# A nanobody against an MmcQ/YjbR family protein

A tyrosine on a loop marked the site, with methionines, other aromatic residues and several lysines around it. The target was an MmcQ/YjbR family DNA-binding protein from Alteromonadaceae, and the binder was a 122-residue nanobody. All structures and binding outcomes were computer predictions, not measurements.

Target sequence: MNFEHFIQPFITSEELALSTMMGTSCLRFKGEFVSMYFAKEESLIVKLSPNRVNELIENGEGYEFNYTKKRFKEWVLIPLDFEESFGGYVDEAIDYAKLKVD

Starting binder: EVQLQASGGGFVQPGGSLRLSCAASGSTDSIDNIGWFRQAPGKEREFVSAISLEDPSISYYADSVKGRFTISRDNSKNTVYLQMNSLRAEDTATYYCAPFLVFLDDDGYDYWGQGTQVTVSS

Here is the predicted structure of the unmutated complex.
């Protein structure tokens, strides 16, 4: 999955930025983390409200993200199996980021 | 699961050198990169340097430390080092090591530990 190519259509304003650090690309809105592709789990990561994350997990649409003993309550892993839905989740994550920075 | 512990800080004069160590306990198989981050009082945490555990020739540096700092790791992937040369007063901070993903989220992982203090003063 080429995240930089996938994500380019979503960068519709100067407030959305593709940021690359340590060979990893992520989408940010005014600096707020929005999304990245996590190749180790073959999954898209999107940042959403804790309630929405839990809903996706309960519905079997996503998985919780645990990293070095910590659960990231606002991060959800969307498996590559659901690639058709990635665009919708990125749109949701952009909207969530807009709310957090307001 | 992995735990990372930074050490090797100290007091040094401007122009001096220090070598920091980041020791992993447990397996590093779940992490791709280890990075050094620093925070001075009243300032936000900032990225310093990072290295790929699988390919140590792949490394990154913040512009403010390029040419002065060198990151490396041992062959076992259990320890990452930060050689800091030509130290300046603005390098004074608490230095932390963590996997890269912890840095991506401001609400994220508070498991930075105590870090190791570097103080550069005449």
């Amino acid at each position: 999955m080429n995240f930089e190519h996938f994500i380019q259509p979503f960068i519709t304003s100067e407030e959305l930025a593709l940021s690359t650090m340590m060979g990893t690309s992520c989408l940010r809105f005014k600096g707020e983390f929005v999304s990245m592709y996590f190749a180790k789990e073959e999954s898209l990561i999107v940042k959403l409200s804790p309630n929405r994350v839990n809903e996706l997990i309960e519905n079997g649409e996503g998985y919780e993200f645990n990293y070095t003993k910590k659960r990231f309550k606002e991060w959800v892993l969307i498996p590559l199996d659901f690639e058709e839905s990635f665009g919708g989740y990125v749109d949701e994550a952009i909207d969530y980021a807009k709310l957090k920075v307001d | 699961e992995v735990q990372l512990q930074a050490s090797g800080g100290g007091f040094v004069q401007p122009g001096g050198s220090l070598r920091l160590s980041c020791a992993a306990s447990g397996s590093t198989d779940s992490i791709d990169n280890i990075g050094w981050f620093r925070q001075a009082p009243g300032k936000e945490r900032e990225f310093v340097s990072a290295i790929s555990l699988e390919d140590p020739s792949i490394s990154y540096y913040a512009d403010s430390v390029k040419g002065r700092f060198t990151i490396s790791r041992d062959n076992s992937k259990n320890t990452v080092y930060l050689q800091m040369n030509s130290l300046r007063a603005e390098d004074t901070a608490t230095y932390y090591c963590a996997p890269f993903l912890v840095f991506l989220d401001d609400d994220g992982y508070d498991y930075w530990g105590q870090g190791t203090q570097v103080t550069v003063s005449s």

Numbering ran sequentially along each chain, without an antibody scheme. Changes were always made in the binder, and the contact partners named are the target's. Each candidate was built on the reference, the best design so far, and compared with it.

## Candidate 1

Valine went in place of Ile31, tryptophan in place of Phe100 and phenylalanine in place of Leu101. Ile31 had touched target Tyr67; Phe100, Met21, Met22 and Thr24; and Leu101, Met36, Phe38, Phe65 and Tyr67.

With these changes, predicted affinity fell. No reliable pose emerged, perhaps because two enlarged side chains crowded CDR3.

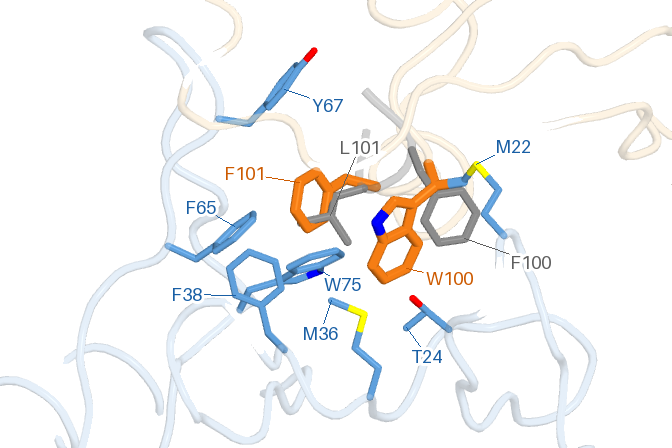
Phe101 and Trp100 near target Met22, Phe38 and Tyr67, with old side chains gray, new ones orange and target residues blue. Here and below, any dashes link polar atoms that lie close in one sampled model; the description keeps to bonds found in a majority of the models.

## Candidate 2

This candidate had serine in place of Asp32, proline in place of Asp105 and asparagine in place of Tyr111. The aspartates had formed salt bridges with target Lys40 and Lys47, respectively, while Tyr111 grazed Thr68 and Lys69.

The computed call was that binding went down. The placement was uncertain, and losing both bridging acids was a plausible cause.

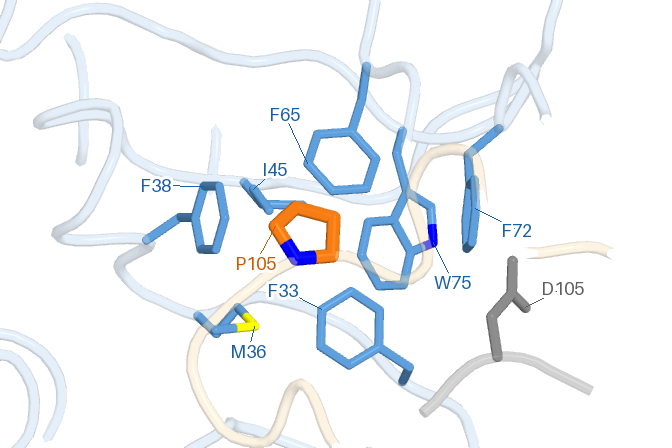
Proline in place of Asp105, near target Phe72 and Trp75.

## Candidate 3

Leucine went in place of Ser30, tyrosine in place of Asp105 and asparagine in place of Asp110. Ser30 had brushed target Lys40 and Tyr67, Asp105 had bonded to Lys47 and Trp75, and Asp110 had no steady partner.

This binder was predicted to bind more weakly than the reference. Its pose was unresolved; tyrosine could not have supplied a charge to pair with Lys47.

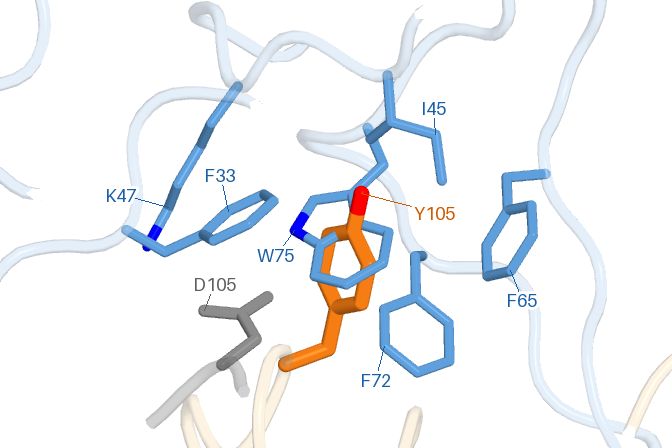
Tyrosine in place of Asp105, near target Lys47 and Trp75.

## Candidate 4

Aspartate went in place of Asn33, proline in place of Phe100 and methionine in place of Leu101. Asn33 had grazed target Met22, Phe100 had covered Met21, Met22 and Thr24, and Leu101 had lain against the aromatic cluster.

Together, the changes appeared to favor binding in the model, and this became the reference. Asp33 and Pro100 packed on Met22, while Met101 reached Trp75 as well as Phe38, Phe65 and Tyr67. Proline may have stiffened CDR3 while flexible methionine fitted among the rings.

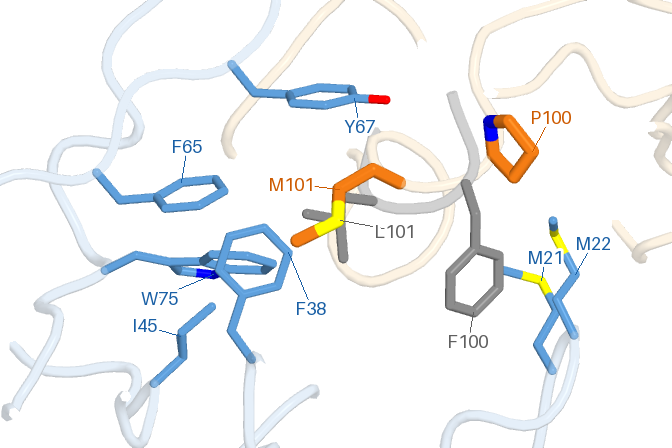
Met101 and Pro100 near target Met22, Tyr67 and Trp75.

## Candidate 5

The changes were lysine in place of Ser30, glutamine in place of Asp32, valine in place of Pro100 and tyrosine in place of Leu104. Ser30 had skimmed target Tyr67 and Thr68, Asp32 had bridged to Lys40, and Pro100 had touched Met22. Leu104 had packed on Met21, Phe33, Met36 and Trp75.

In our screen, the set was predicted to weaken binding. The pose shifted, and Tyr104 packed only on Met21 and Arg28. A new salt bridge from Lys30 to target Glu41 apparently did not make up for the lost hydrophobic packing.

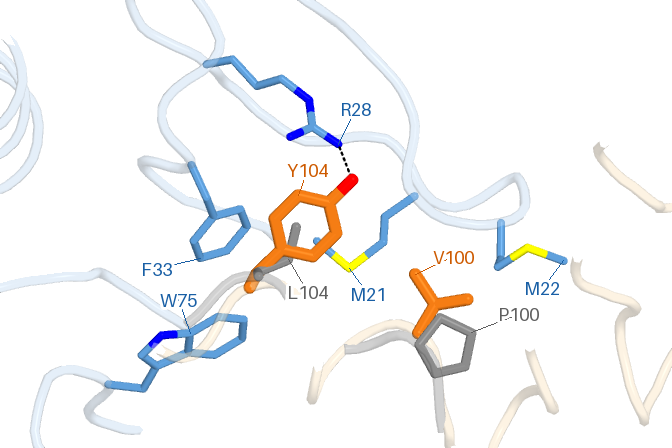
Tyr104 and Val100 near target Met21, Met22 and Arg28.

## Candidate 6

Glutamate went in place of Asp33, phenylalanine in place of Met101 and aspartate in place of Tyr109. Asp33 had touched target Met22, Met101 the aromatic cluster, and Tyr109 Thr68, Lys70 and Phe72.

The changes rendered the binder less potent in the prediction. It found no dependable pose. Both candidates with Phe101 had now lost, hinting that a rigid ring fitted poorly there.

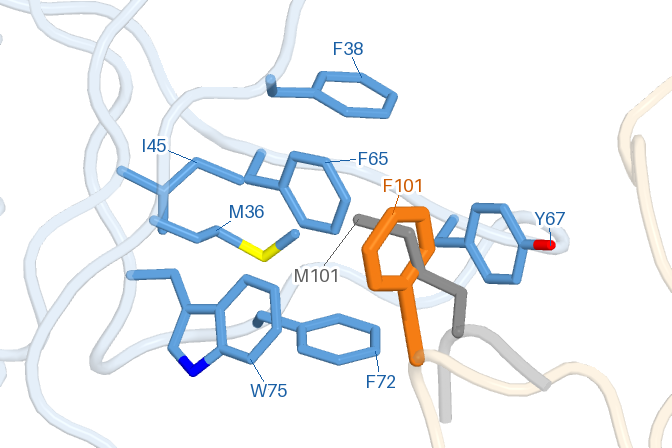
Phenylalanine in place of Met101, near target Phe38, Phe65 and Tyr67.

## Candidate 7

Threonine went in place of both Ile31 and Met101, and isoleucine in place of Asp32. Ile31 had brushed target Tyr67 and Thr68, Met101 had packed among the rings, and Asp32 had paired with Lys40.

Predicted affinity fell sharply. No pose could be trusted, and threonine was probably too short and polar for the aromatic cluster.

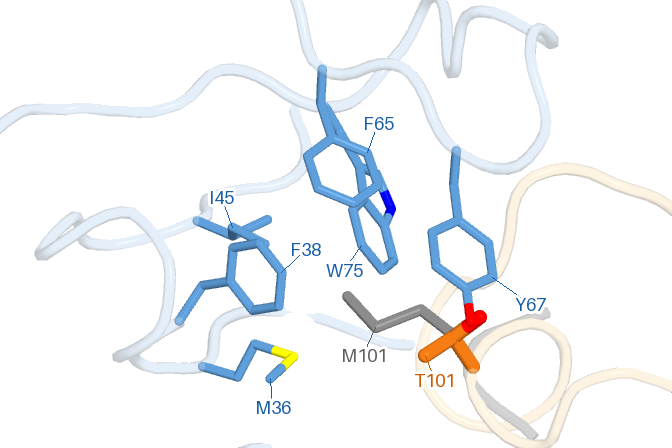
Threonine in place of Met101, near target Phe38, Tyr67 and Trp75.

## Candidate 8

This one had valine in place of Ile31, isoleucine in place of Asp33 and asparagine in place of Asp105. The old residues had, respectively, grazed target Tyr67 and Thr68, packed on Met22, and bonded to Lys47 and Trp75.

The computed call put binding far down, with no settled pose. Asparagine kept aspartate's size without its charge, suggesting that charge mattered at 105, although the other changes clouded the comparison.

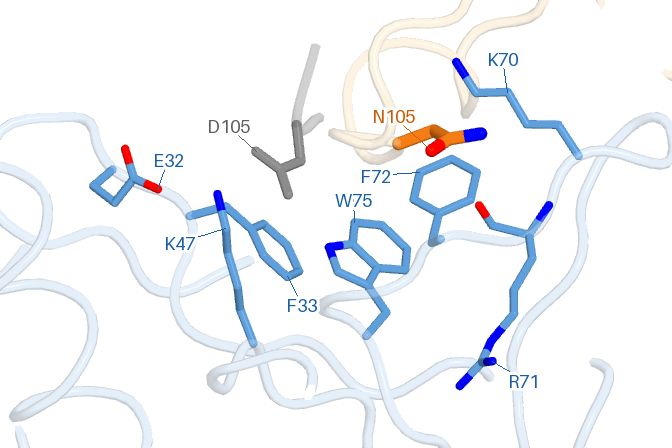
Asparagine in place of Asp105, near target Lys47 and Trp75.

## Candidate 9

Lysine went in place of Ser30 and Tyr111, and arginine in place of Val102 and Tyr109. Ser30 and Tyr111 had brushed target Thr68, Val102 had packed on Tyr67, and Tyr109 had contacted Thr68, Lys70 and Phe72.

This binder was expected to bind far more weakly than the reference. Its position was unclear. The added positive charges may have been repelled by target Lys69 and Lys70.

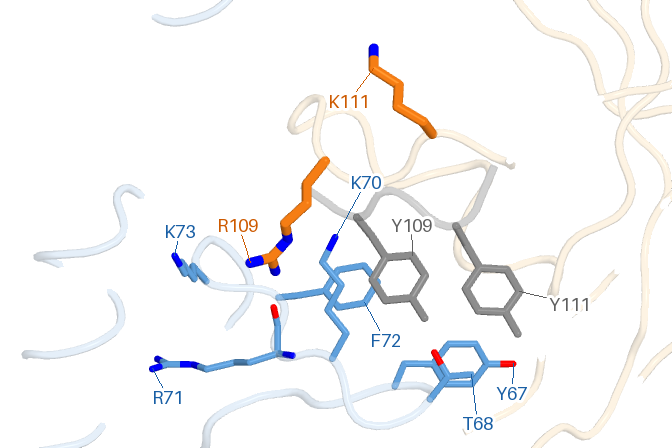
Arg109 and Lys111 near target Thr68, Lys70 and Phe72.

## Candidate 10

Arginine went in place of Asp32, tyrosine in place of both Pro100 and Leu104, and threonine in place of Asp105. The aspartates had paired with target Lys40 and Lys47, Pro100 had touched Met22, and Leu104 had occupied the patch around Trp75.

As a group, these appeared to disfavor binding strongly in the model. No credible pose resulted; lost salt bridges and added bulk could both have contributed.

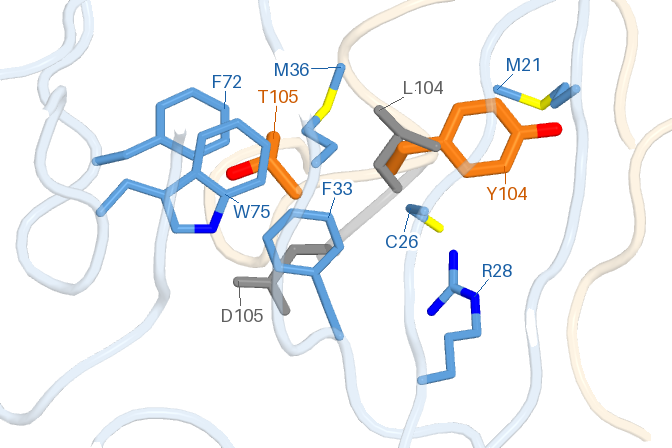
Tyr104 and Thr105 near target Met21, Phe33 and Trp75.

## Candidate 11

The changes were alanine in place of Pro100, phenylalanine in place of Leu104, glycine in place of Asp107 and leucine in place of Gly108. Pro100 and Leu104 had packed on target Met22 and the Trp75 patch, respectively. Asp107 had bridged to target Lys47 and Lys100, and Gly108 had grazed Lys70.

The set was predicted to weaken binding greatly. The pose was undetermined, but a ring at 104 had again accompanied a loss, possibly through crowding.

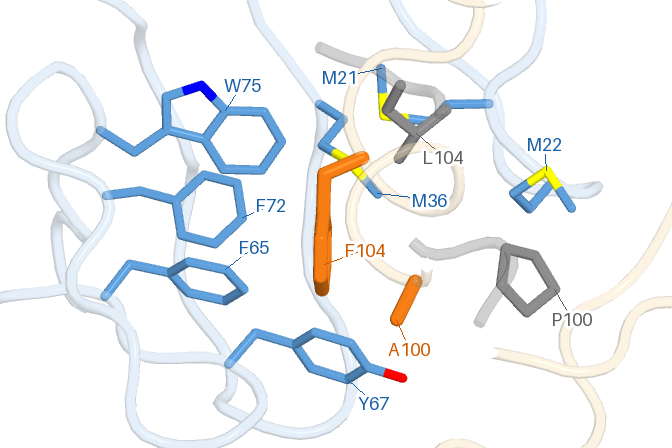
Phe104 and Ala100 near target Met21, Met22 and Trp75.

## Candidate 12

Glutamate went in place of both Asp33 and Phe103, leucine in place of Gly108 and phenylalanine in place of Tyr109. Asp33 had packed on target Met22, Phe103 had skimmed Arg28, Gly108 had grazed Lys70, and Tyr109 had contacted Thr68, Lys70 and Phe72.

The changes rendered the binder far more potent in the prediction, making it the reference. Glu103 formed a salt bridge with Arg28, Glu33 hydrogen-bonded to Tyr67, and Leu108 packed on Phe72, while Phe109 had no steady contact. The new pairings plausibly outweighed that loss. Glu33 and Leu108 had each appeared in a losing candidate, so their company evidently mattered.

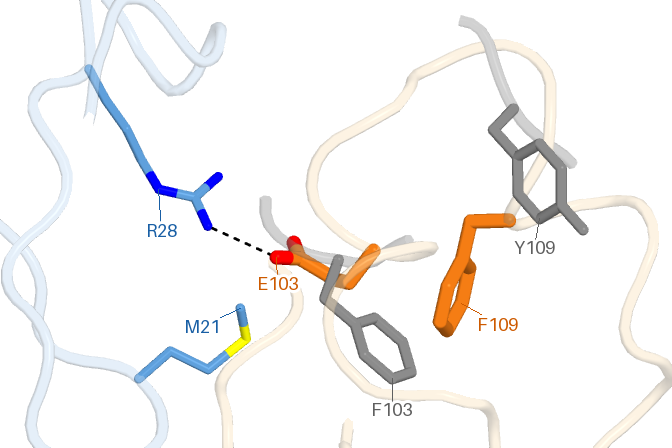
Glu103 and Phe109, with target Met21 and Arg28.

## Candidate 13

Isoleucine went in place of Glu33, leucine in place of Val102, and valine in place of both Leu104 and Leu108. Glu33 and Val102 had contacted target Tyr67, Leu104 the Trp75 patch, and Leu108 Phe72.

Modelled affinity dropped steeply, and no firm pose remained. Isoleucine could not make glutamate's hydrogen bond, and the shorter valines may have left gaps.

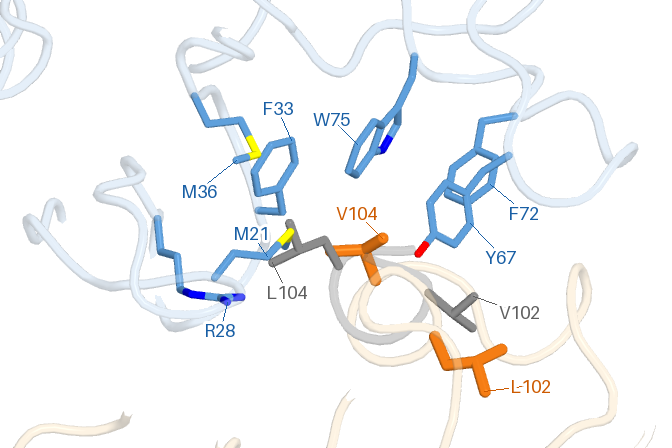
Val104 and Leu102 near target Phe33, Tyr67 and Trp75.

## Candidate 14

This candidate had valine in place of Ile31, leucine in place of Met101 and glutamate in place of Asp105. Ile31 had packed on target Thr68 and Met101 on the aromatic cluster. Asp105 had touched Phe72 but no longer paired with Lys47.

The computed call was that binding went up, and this became the reference. Glu105 bridged to Lys47, perhaps through its longer reach, although binder Asp106 lost its bridges to target Lys47 and Lys100. Leu101 kept most of methionine's contacts, and Val31 only grazed Thr68.

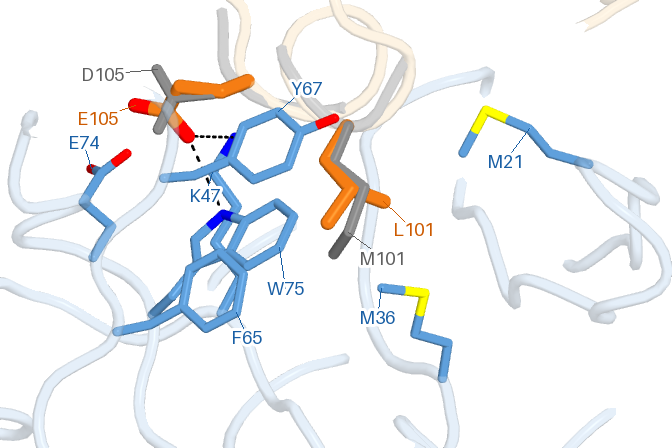
Leu101 and Glu105 near target Met36, Lys47 and Tyr67.

## Candidate 15

Tyrosine went in place of both Val31 and Glu33, serine in place of Pro100 and methionine in place of Leu104. Val31 had brushed target Thr68, Glu33 had bonded to Tyr67, Pro100 had touched Met22, and Leu104 had filled the Trp75 patch.

This binder was predicted to bind much more weakly than the reference. It lacked a convincing pose, perhaps from added bulk in CDR1 and a looser CDR3.

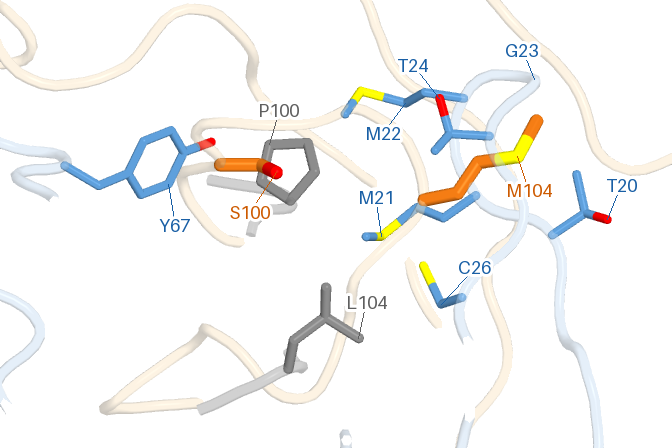
Met104 and Ser100 near target Met21, Met22 and Cys26.

## Candidate 16

Glutamate went in place of Asp29, tyrosine in place of Asp106 and glutamine in place of Tyr111. Asp29 had bridged to target Lys69, Asp106 had sat near the like-charged target Glu32, and Tyr111 had no steady partner.

Together, these appeared to disfavor binding heavily in the model. Glu29 kept the bridge, Tyr106 made no lasting contact, and Gln111 brushed Thr68 and Lys70. The contacts did not explain the drop.

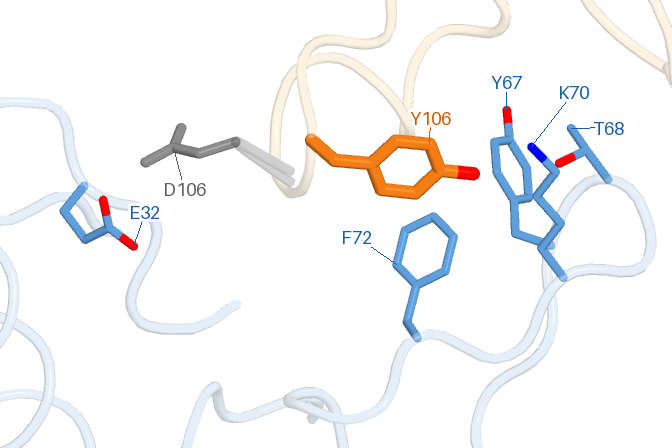
Tyrosine in place of Asp106, with target Glu32, Lys70 and Phe72.

## Candidate 17

Tyrosine went in place of Ser30, serine in place of Leu101 and glutamine in place of Glu105. Ser30 had packed on target Thr68 and Lys69, Leu101 on the aromatic cluster, and Glu105 had paired with Lys47.

Our screen predicted much weaker binding. No reliable pose was found, plausibly because a hydrophobic anchor and a bridging charge were removed together.

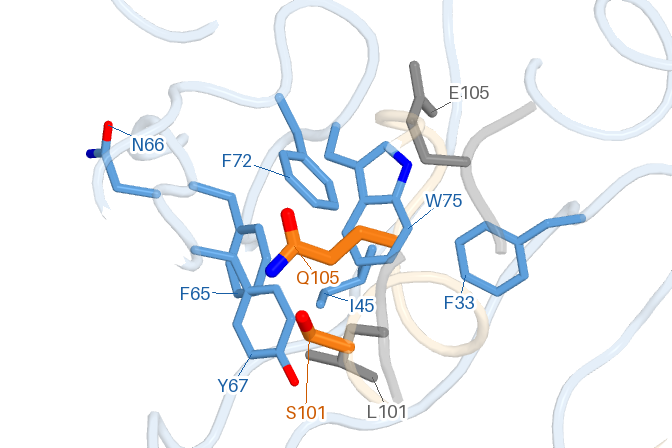
Ser101 and Gln105 near target Phe65, Tyr67 and Trp75.

## What the target wants

Candidate 14 was the best design, with a confidently modelled interface and far stronger predicted binding than the start. It carried forward the changes of candidates 4, 12 and 14, with position 101 back at leucine.

Final binder: EVQLQASGGGFVQPGGSLRLSCAASGSTDSVDEIGWFRQAPGKEREFVSAISLEDPSISYYADSVKGRFTISRDNSKNTVYLQMNSLRAEDTATYYCAPPLVELEDDLFDYWGQGTQVTVSS

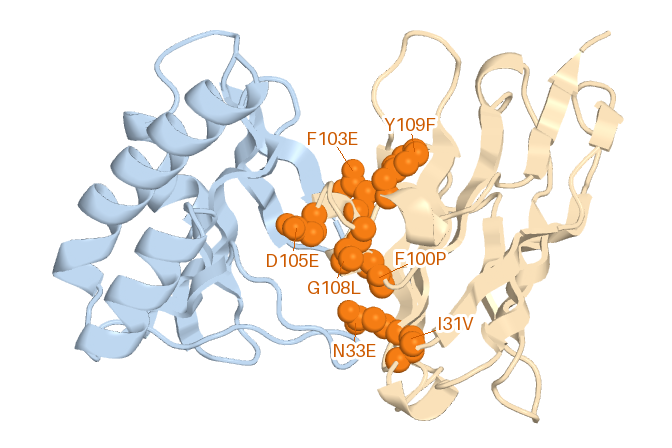
The final complex, with the target pale blue, the binder pale orange and side chains that differ from the start as orange spheres.

Changes always came in groups, so preferences at single positions remained inferences. The predictions favored a hydrophobic CDR3 core: leucine or methionine at 101 against target Phe38, Phe65 and Tyr67, and leucine at 104 against Met21, Phe33, Met36 and Trp75. Binder Val102 packed on Tyr67 and Leu108 on Phe72, while Pro100 and framework Phe37, Phe47, Ala50 and Tyr60 covered target Met21 and Met22 between them.

Around that core, the predictions favored acids: binder Glu103 for target Arg28, Glu105 for Lys47, Asp29 for Lys69, and Glu33 as a hydrogen-bond partner for Tyr67. They disfavored designs with a ring or a small polar residue at 101, any tested replacement for Leu104, a neutral residue at 105, or added positive charge near the target's lysines.